# Side-chain edits in a minibinder designed against RecX

The target was the regulatory protein RecX from Bifidobacteriaceae.

Target sequence: MISVENFLRSHKPVNSSSGNKKSIKQVDTSKANDFDSCKEAALRILDYAARSSYDLKNRLLIKGYEENTVDTVVNRLEELHLIDDKRYIQTFIQSCASRMLGEHATRVELQRKGIPLTVSSPLLQEARENGVFEEAAWQLGRKVASRTRNLDLLVRKRRFFSAGARKGHDLSVIKEIYEELFTNNEE

Starting binder sequence: SLEELREILEELLEENPSHGYIYDELIENGASEEEALDIAIKMALVDDDEADEEEVEELDREFKKFFEN

Predicted complex (target, then binder):
């Protein structure tokens, strides 16, 4: 029988749409087009946490507000700088890098947040050019090198390359770090 | 099944082509396609920070099998 199937059963992602769906109070249909009602709902959502415009729009639509009303409210909040998608995405990228995630994994996480690639790609490119993902990859390499110090090189290589791929790093970056930290022994 | 394993690896490669490294190394060193898929998928899914060390060590042994002299 397939050992991978047993492995997948024990390591299956918990990203099923489980029943943690919170009860959402529906807006009265007479207020679905009411700008002030929608704005107050949006402000309450933002009081709880910083949100992207995409998440906020979705939350307002789920509450029952009309799409045109939602778009108008969200645009107004962007004009007032109460929503800042660029800053949200930049902060999110830094959070991913602090977990040693590479660009590929960070891109997947941003897509899961409902942010279009057209919006996220320039900011991911900026982070790449600023060395954010390269620094995260080096942090991962140092962690793995330290934890595998007593193992033979073949195993150290296997563990680092597997971890680098899982964390979403480019193979070229993984190879560079491998050569510097695992085979170029200056100690 | 073999077809199911292929589909899983293809999904991993869409997320990050770097997942292909382990598979390619195993094939180059004599593993069958099924063996290479099985091991590469397990290694892609194991989180070294959360996995039992014995589980990780077993994966190391499975990998090393193809590199013995």
């Amino acid at each position: 029988m397939i050992s991978v199937e047993n492995f997948l059963r024990s390591h299956k992602p918990v990203n099923s749409s489980s029943g943690n769906k919170k009860s959402i109070k529906q807006v009265d249909t007479s207020k679905a087009n009411d700008f002030d009602s929608c704005k107050e709902a949006a402000l309450r959502i933002l009081d709880y946490a910083a949100r992207s415009s995409y998440d906020l729009k979705n939350r307002l639509l789920i509450k029952g507000y009309e799409e045109n009303t939602v778009d108008t409210v969200v645009n107004r909040l962007e004009e007032l700088h109460l929503i800042d998608d660029k800053r949200y995405i930049q902060t999110f990228i830094q959070s991913c890098a602090s977990r040693m995630l590479g660009e590929h994994a960070t891109r997947v996480e941003l897509q899961r947040k409902g942010i279009p690639l057209t919006v996220s790609s320039p900011l991911l490119q900026e982070a790449r050019e600023n060395g954010v993902f390269e620094e995260a990859a080096w942090q991962l390499g140092r962690k793995v090198a330290s934890r595998t110090r007593n193992l033979d090189l073949l195993v150290r290589k296997r563990r680092f390359f597997s971890a680098g791929a899982r964390k979403g790093h480019d193979l070229s970056v993984i190879k560079e770090i491998y050569e510097e930290l695992f085979t170029n022994n200056e100690e | 099944s073999l077809e199911e394993l292929r589909e899983i690896l293809e999904e991993l490669l869409e997320e990050n082509p770097s997942h292909g490294y382990i598979y390619d190394e195993l094939i180059e060193n004599g593993a069958s396609e099924e063996e290479a898929l099985d091991i590469a998928i397990k290694m892609a899914l194991v989180d070294d920070d959360e996995a039992d060390e014995e589980e990780v060590e077993e994966l190391d042994r499975e990998f090393k099998k193809f590199f013995e002299n």

All structures and binding effects described here were computed, and none was measured.

## V46→W and D60→Y

Benchmarked against the starting design, the first incumbent, this candidate ranked far lower for predicted binding. Binder loop residue V46 had rested on target F7 and made a backbone hydrogen bond to target R166. Binder D60, in helix 4, had touched target V155 and formed salt bridges with R158 and R159, which tyrosine cannot do. No reliable pose emerged, and the effects of added bulk and lost charge could not be separated.

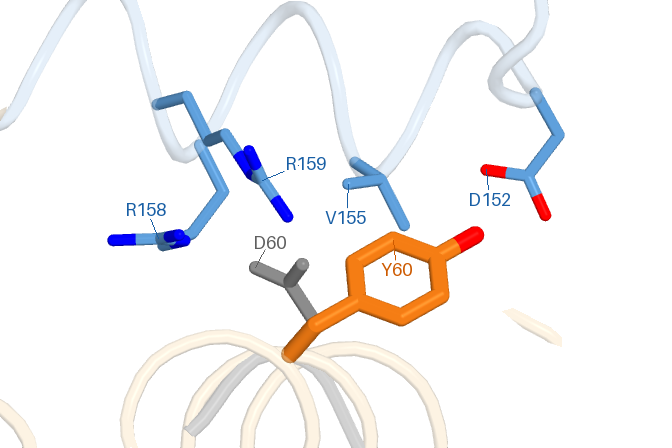
D60→Y overlaid on the earlier pose near target V155, R158 and R159, with the old side chain gray, the new one orange and target residues blue. Each close-up shows one of several predicted models, with close polar atoms joined by dashes; some don't hold up in repeat predictions, and the text doesn't count them.

## K42→R

Against the incumbent, K42→R was predicted to lose heavily on binding. The binder's helix 3 lysine had lain against target F7. Arginine keeps the charge, so its broader guanidinium group may have fitted poorly, but the candidate had no dependable pose to confirm this.

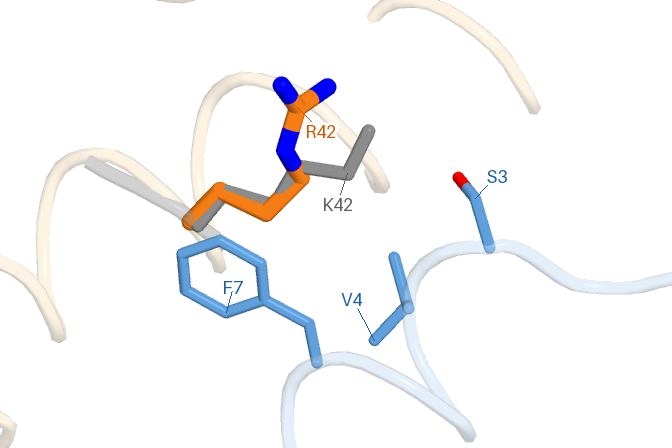
K42→R overlaid on the earlier pose near target S3, V4 and F7.

## E57→P and K64→R

With E57→P and K64→R applied, modelled binding fell sharply. In binder helix 4, E57 had only grazed target R159, whereas K64 had paired with target D152 and leaned on L154 and V155. The complex could not be modelled with confidence. Proline may have disrupted the helix, although the arginine could also have contributed.

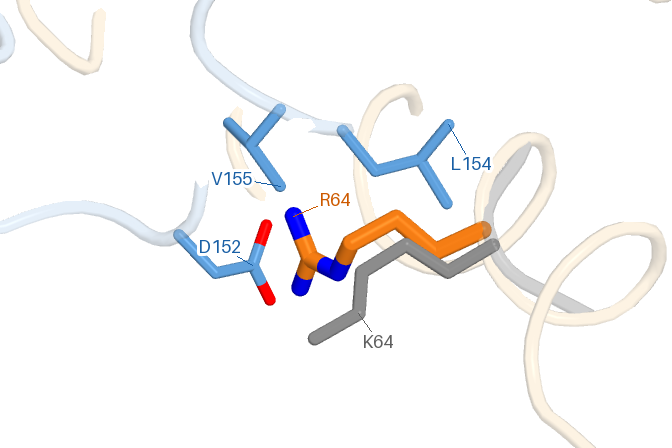
K64→R overlaid on the earlier pose near target D152, L154 and V155.

## E53→D and D60→F

Given E53→D and D60→F, the model expected greatly diminished binding. Binder E53, in helix 4, had made no lasting contact with the target. Phenylalanine at binder position 60 removed the charge that complemented target R158 and R159, a plausible cause, though neither edit was tested alone and the pose was unresolved.

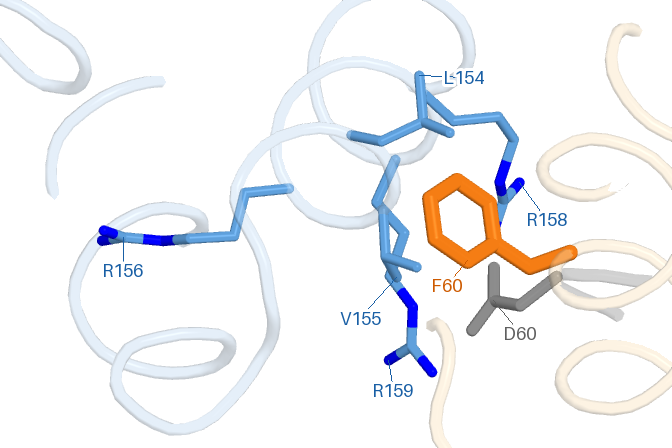
D60→F overlaid on the earlier pose near target V155, R158 and R159.

## S18→Q

Benchmarked against the incumbent, S18→Q ranked lower for predicted binding. In binder helix 2, serine had nestled against target A165 and L171 and hydrogen-bonded to the backbone of H169 and L171. Glutamine lost those bonds and lay against target H104, A165 and G168, suggesting that it was too long for the site. Binder Y21 gained contact with target A165, but binder D47 lost its salt bridge to target R166.

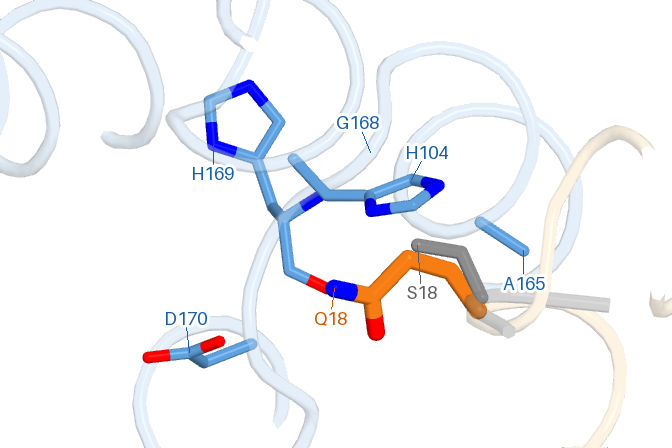
S18→Q near target H104, A165, G168 and H169, with the old binder overlaid on the new pose.

## D60→P and F67→L

Against the incumbent, this pair was a likely loser on binding by a wide margin. Proline removed the acid facing target R158 and R159 and may have kinked binder helix 4. Further along that helix, leucine replaced the ring that had covered target L154. No credible pose was found, and either edit could have been responsible.

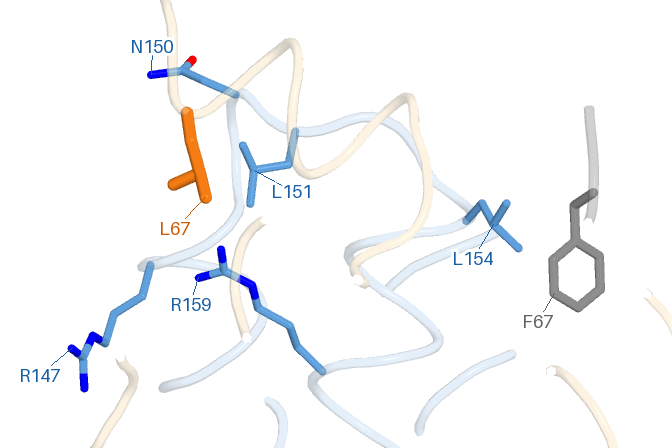
F67→L overlaid on the earlier pose near target L151 and L154.

## E57→Y and F67→M

When these edits were applied, predicted binding dropped steeply. Binder E57 had only skimmed target R159, while binder F67 had rested on target L154. Flexible methionine may have been a poor substitute for a flat ring, but an uncertain pose and the accompanying tyrosine left that open.

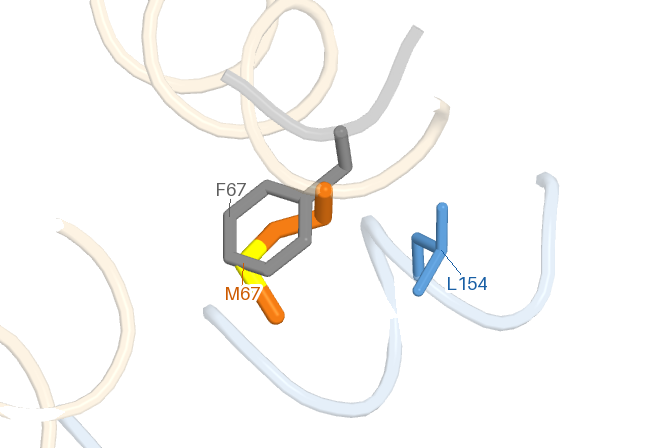
F67→M with target L154.

## A44→P and K64→Q

Given these edits, the model expected much weaker binding. Binder A44, in helix 3, had brushed target R166, and proline there kept no steady contact. Binder K64 had engaged target D152, L154 and V155, whereas glutamine hydrogen-bonded to target S162 in a different pose. Helix distortion, loss of the salt bridge or both may have displaced the binder.

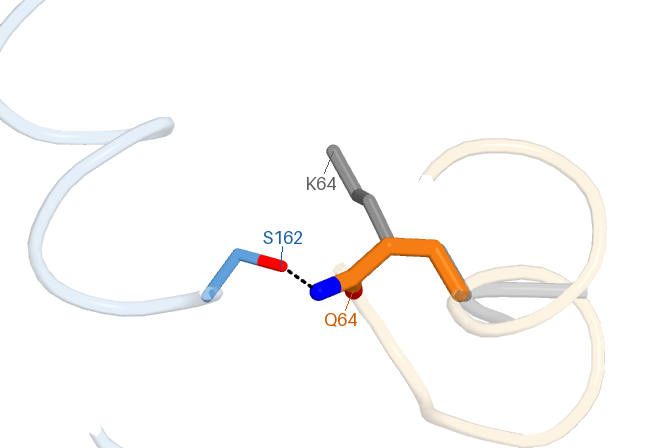
K64→Q near target S162, with the old binder overlaid on the new pose.

## S18→A and D60→H

Benchmarked against the incumbent, this candidate ranked far lower for predicted binding. Alanine removed the binder hydroxyl beside the backbone of target H169 and L171, and histidine removed the negative charge beside target R158 and R159. With no trustworthy pose, this candidate alone could not show which mattered.

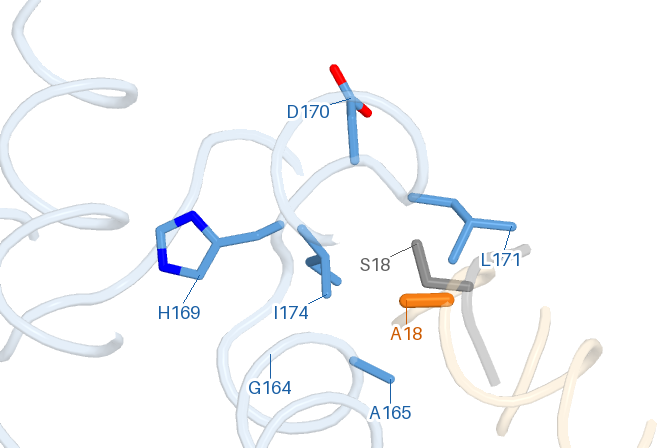
S18→A overlaid on the earlier pose near target A165, H169 and L171.

## D49→I and E55→N

Against the incumbent, this pair was expected to lose badly on binding. Binder loop residue D49 had formed salt bridges with target K143 and R147, while E55, in binder helix 4, had touched target F7 and hydrogen-bonded to H11. Isoleucine cannot pair with basic residues, and asparagine has less reach than glutamate. Either might explain the result, which came without a reliable pose.

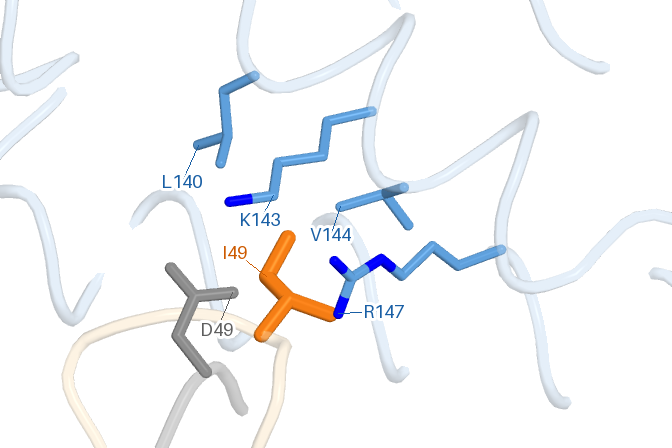
D49→I with target L140, K143, V144 and R147.

## M43→S

With M43→S applied, computed binding fell sharply. The methionine, in binder helix 3, had lain along target R158. Serine is probably too short and polar to cover an arginine's hydrocarbon stem, although the candidate could not be placed confidently on the target.

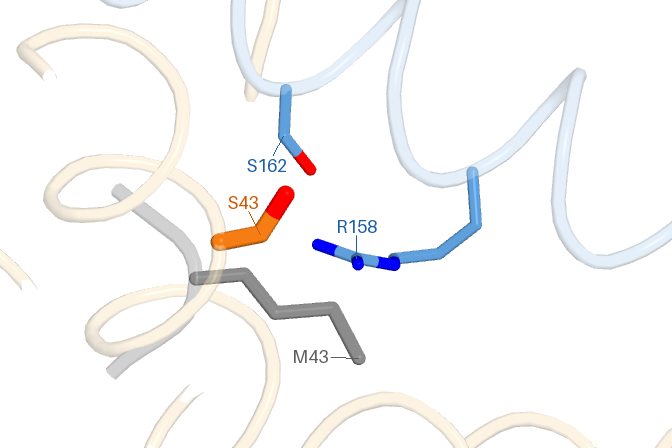
M43→S overlaid on the earlier pose near target R158 and S162.

## A44→S and F63→R

Given A44→S and F63→R, the model expected greatly reduced binding. Binder A44 had been only marginally in contact with target R166, but F63, in binder helix 4, had pressed against target L154 and R158. Arginine there would bring a positive charge to an already basic surface. That explanation remained tentative, since the pose was unresolved and the edits came together.

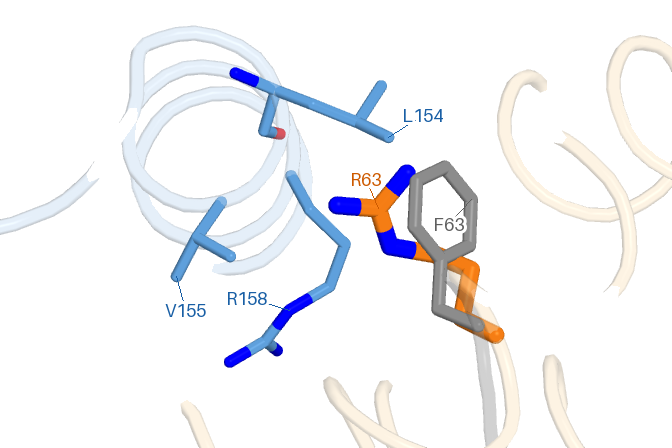
F63→R overlaid on the earlier pose near target L154, V155 and R158.

## S18→A and H19→F

Benchmarked against the incumbent, this candidate ranked higher for predicted binding, and both edits were carried forward. In binder helix 2, A18 gave up serine's hydrogen bonds but stayed against target A165 and L171. F19 kept histidine's contacts with target A165 and R166, perhaps covering them better with a less polar ring. Elsewhere, binder L45 lost contact with target L8, and binder E55 with target F7.

Neither edit could be credited alone. The tolerance of alanine here did suggest that D60→H had been the greater liability in the earlier pairing.

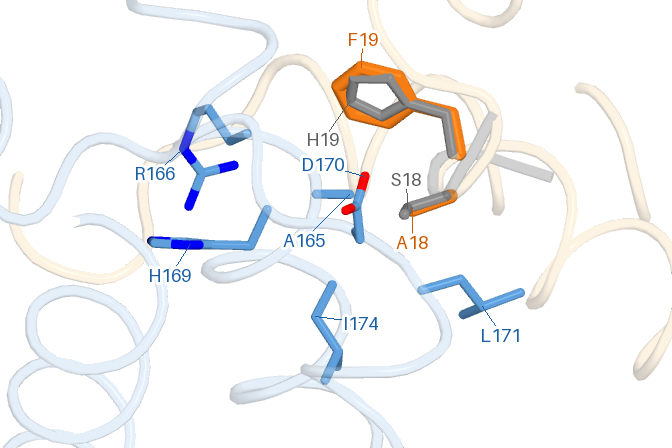
S18→A and H19→F with target A165, R166, H169 and L171.

## D38→F and A44→Q

Against the new incumbent, this pair was predicted to lose heavily on binding. In binder helix 3, D38 had touched target V4 and hydrogen-bonded to its backbone, whereas phenylalanine only rested on target S3 and V4. Binder Q44 retained alanine's backbone bond to target R166. Binder N16, in a loop, lost its contacts with target H104, G168 and H169, so the edits may have unsettled the wider interface.

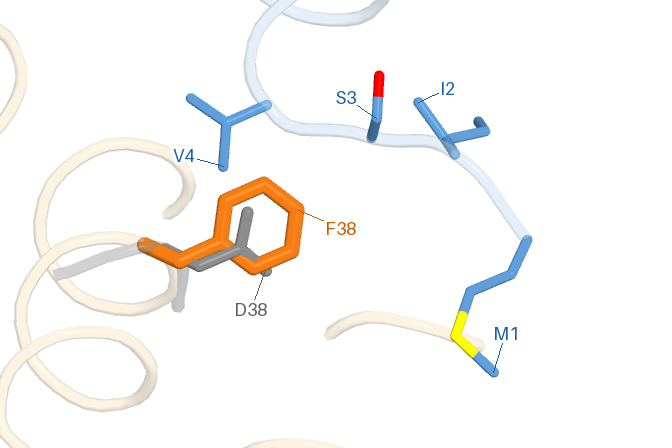
D38→F with target M1, I2, S3 and V4.

## L45→Y

With L45→Y applied, predicted binding stayed essentially flat, and the incumbent was retained. Leucine, in binder helix 3, had contacted target F7, and tyrosine reached both F7 and L8. Binder K64 meanwhile stopped packing against target D152 and L154, which may have offset the gain.

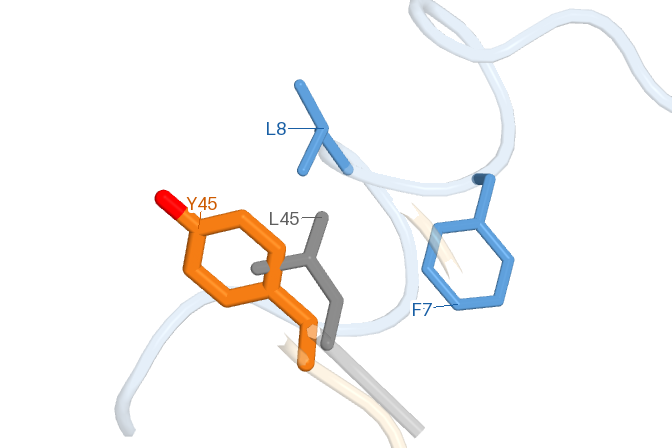
L45→Y with target F7 and L8.

## E15→Y

Given E15→Y, the model expected improved binding, and the candidate became the incumbent. The glutamate, in binder helix 1, had only grazed target H104. Tyrosine settled among target F7, H11, A105, V108 and R166 and hydrogen-bonded to the backbone of R166 and G168, apparently filling a vacant pocket.

Binder I8, E11 and L12 also gained contacts with target V4, L8 and F7, respectively. These seemed to outweigh the contacts lost by binder L5, N16 and A18.

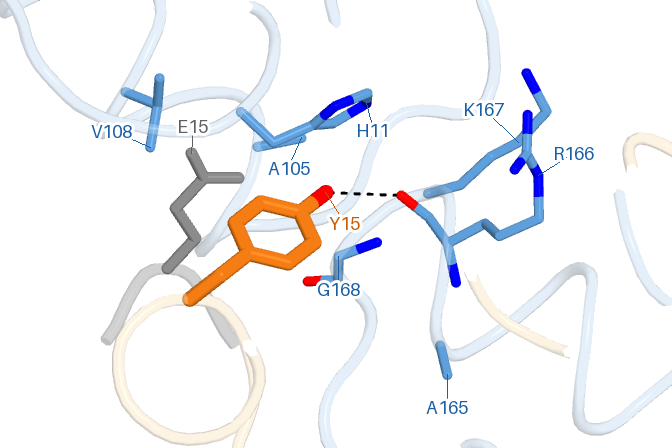
E15→Y with target H11, A105, V108, R166 and G168.

## Y15→R

Benchmarked against the incumbent, Y15→R ranked lower for predicted binding and was not kept. Arginine lost the tyrosine's packing and hydrogen bonds and sat near target R112, where like charges would repel. The contacts of binder I8, E11 and L12 also disappeared, while binder D38 and K42 gained contacts with target V4 and S3, respectively. Length alone was apparently no substitute for the ring and hydroxyl.

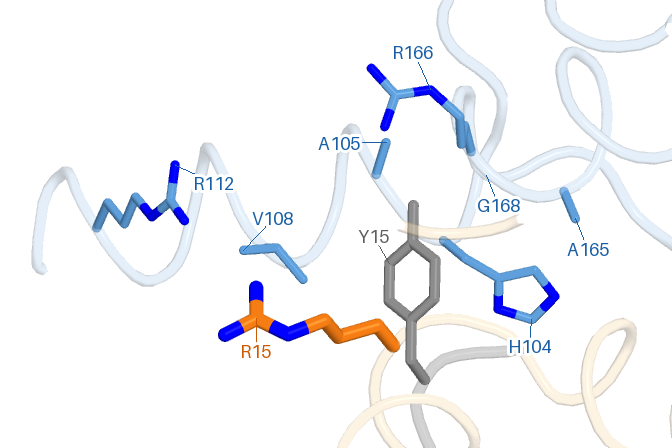
Y15→R with target A105, V108, R112 and R166.

## The final design and what the predictions favor

The best design carried E15→Y, S18→A and H19→F. It ranked far above the start for predicted binding, with a confidently modelled interface.

Final binder sequence: SLEELREILEELLEYNPAFGYIYDELIENGASEEEALDIAIKMALVDDDEADEEEVEELDREFKKFFEN

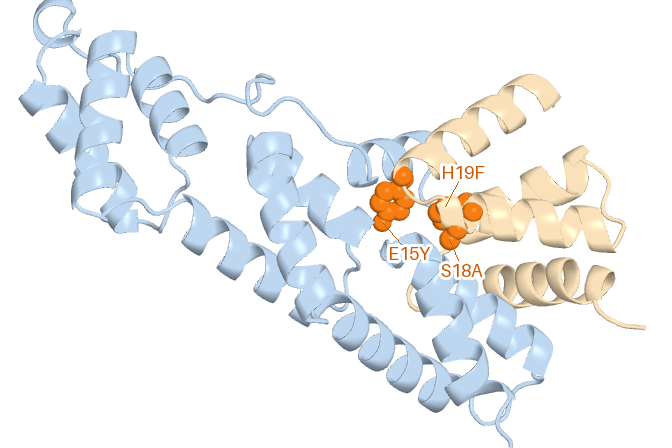
The final complex, with the target pale blue, the binder pale orange and side chains that differ from the start as orange spheres.

The predictions favor tyrosine at binder position 15, in the pocket lined by target F7, H11, A105, V108 and R166, with binder N16 bonding to the nearby target backbone. They favor a small residue at binder position 18, against target L171, and an aromatic one at 19, over target A165, although these were supported only as a pair. Binder I8, L12 and L45 supply hydrophobic cover for the patch formed by target V4, F7 and L8, and tyrosine served about equally well at 45.

On the target's basic face, the predictions favor keeping binder D47 against R166, D49 against K143 and R147, and D60 against R158 and R159, with binder K64 opposite target D152. Binder M43, F63 and F67 provide large nonpolar side chains around target L154 and R158. Apart from M43, these preferences rest on modelled contacts and paired edits.

The single edits argue against arginine at binder position 15 or 42, glutamine at 18 and serine at 43. Less directly, the paired edits argue against helical prolines and against removing the acids that face the target's basic residues.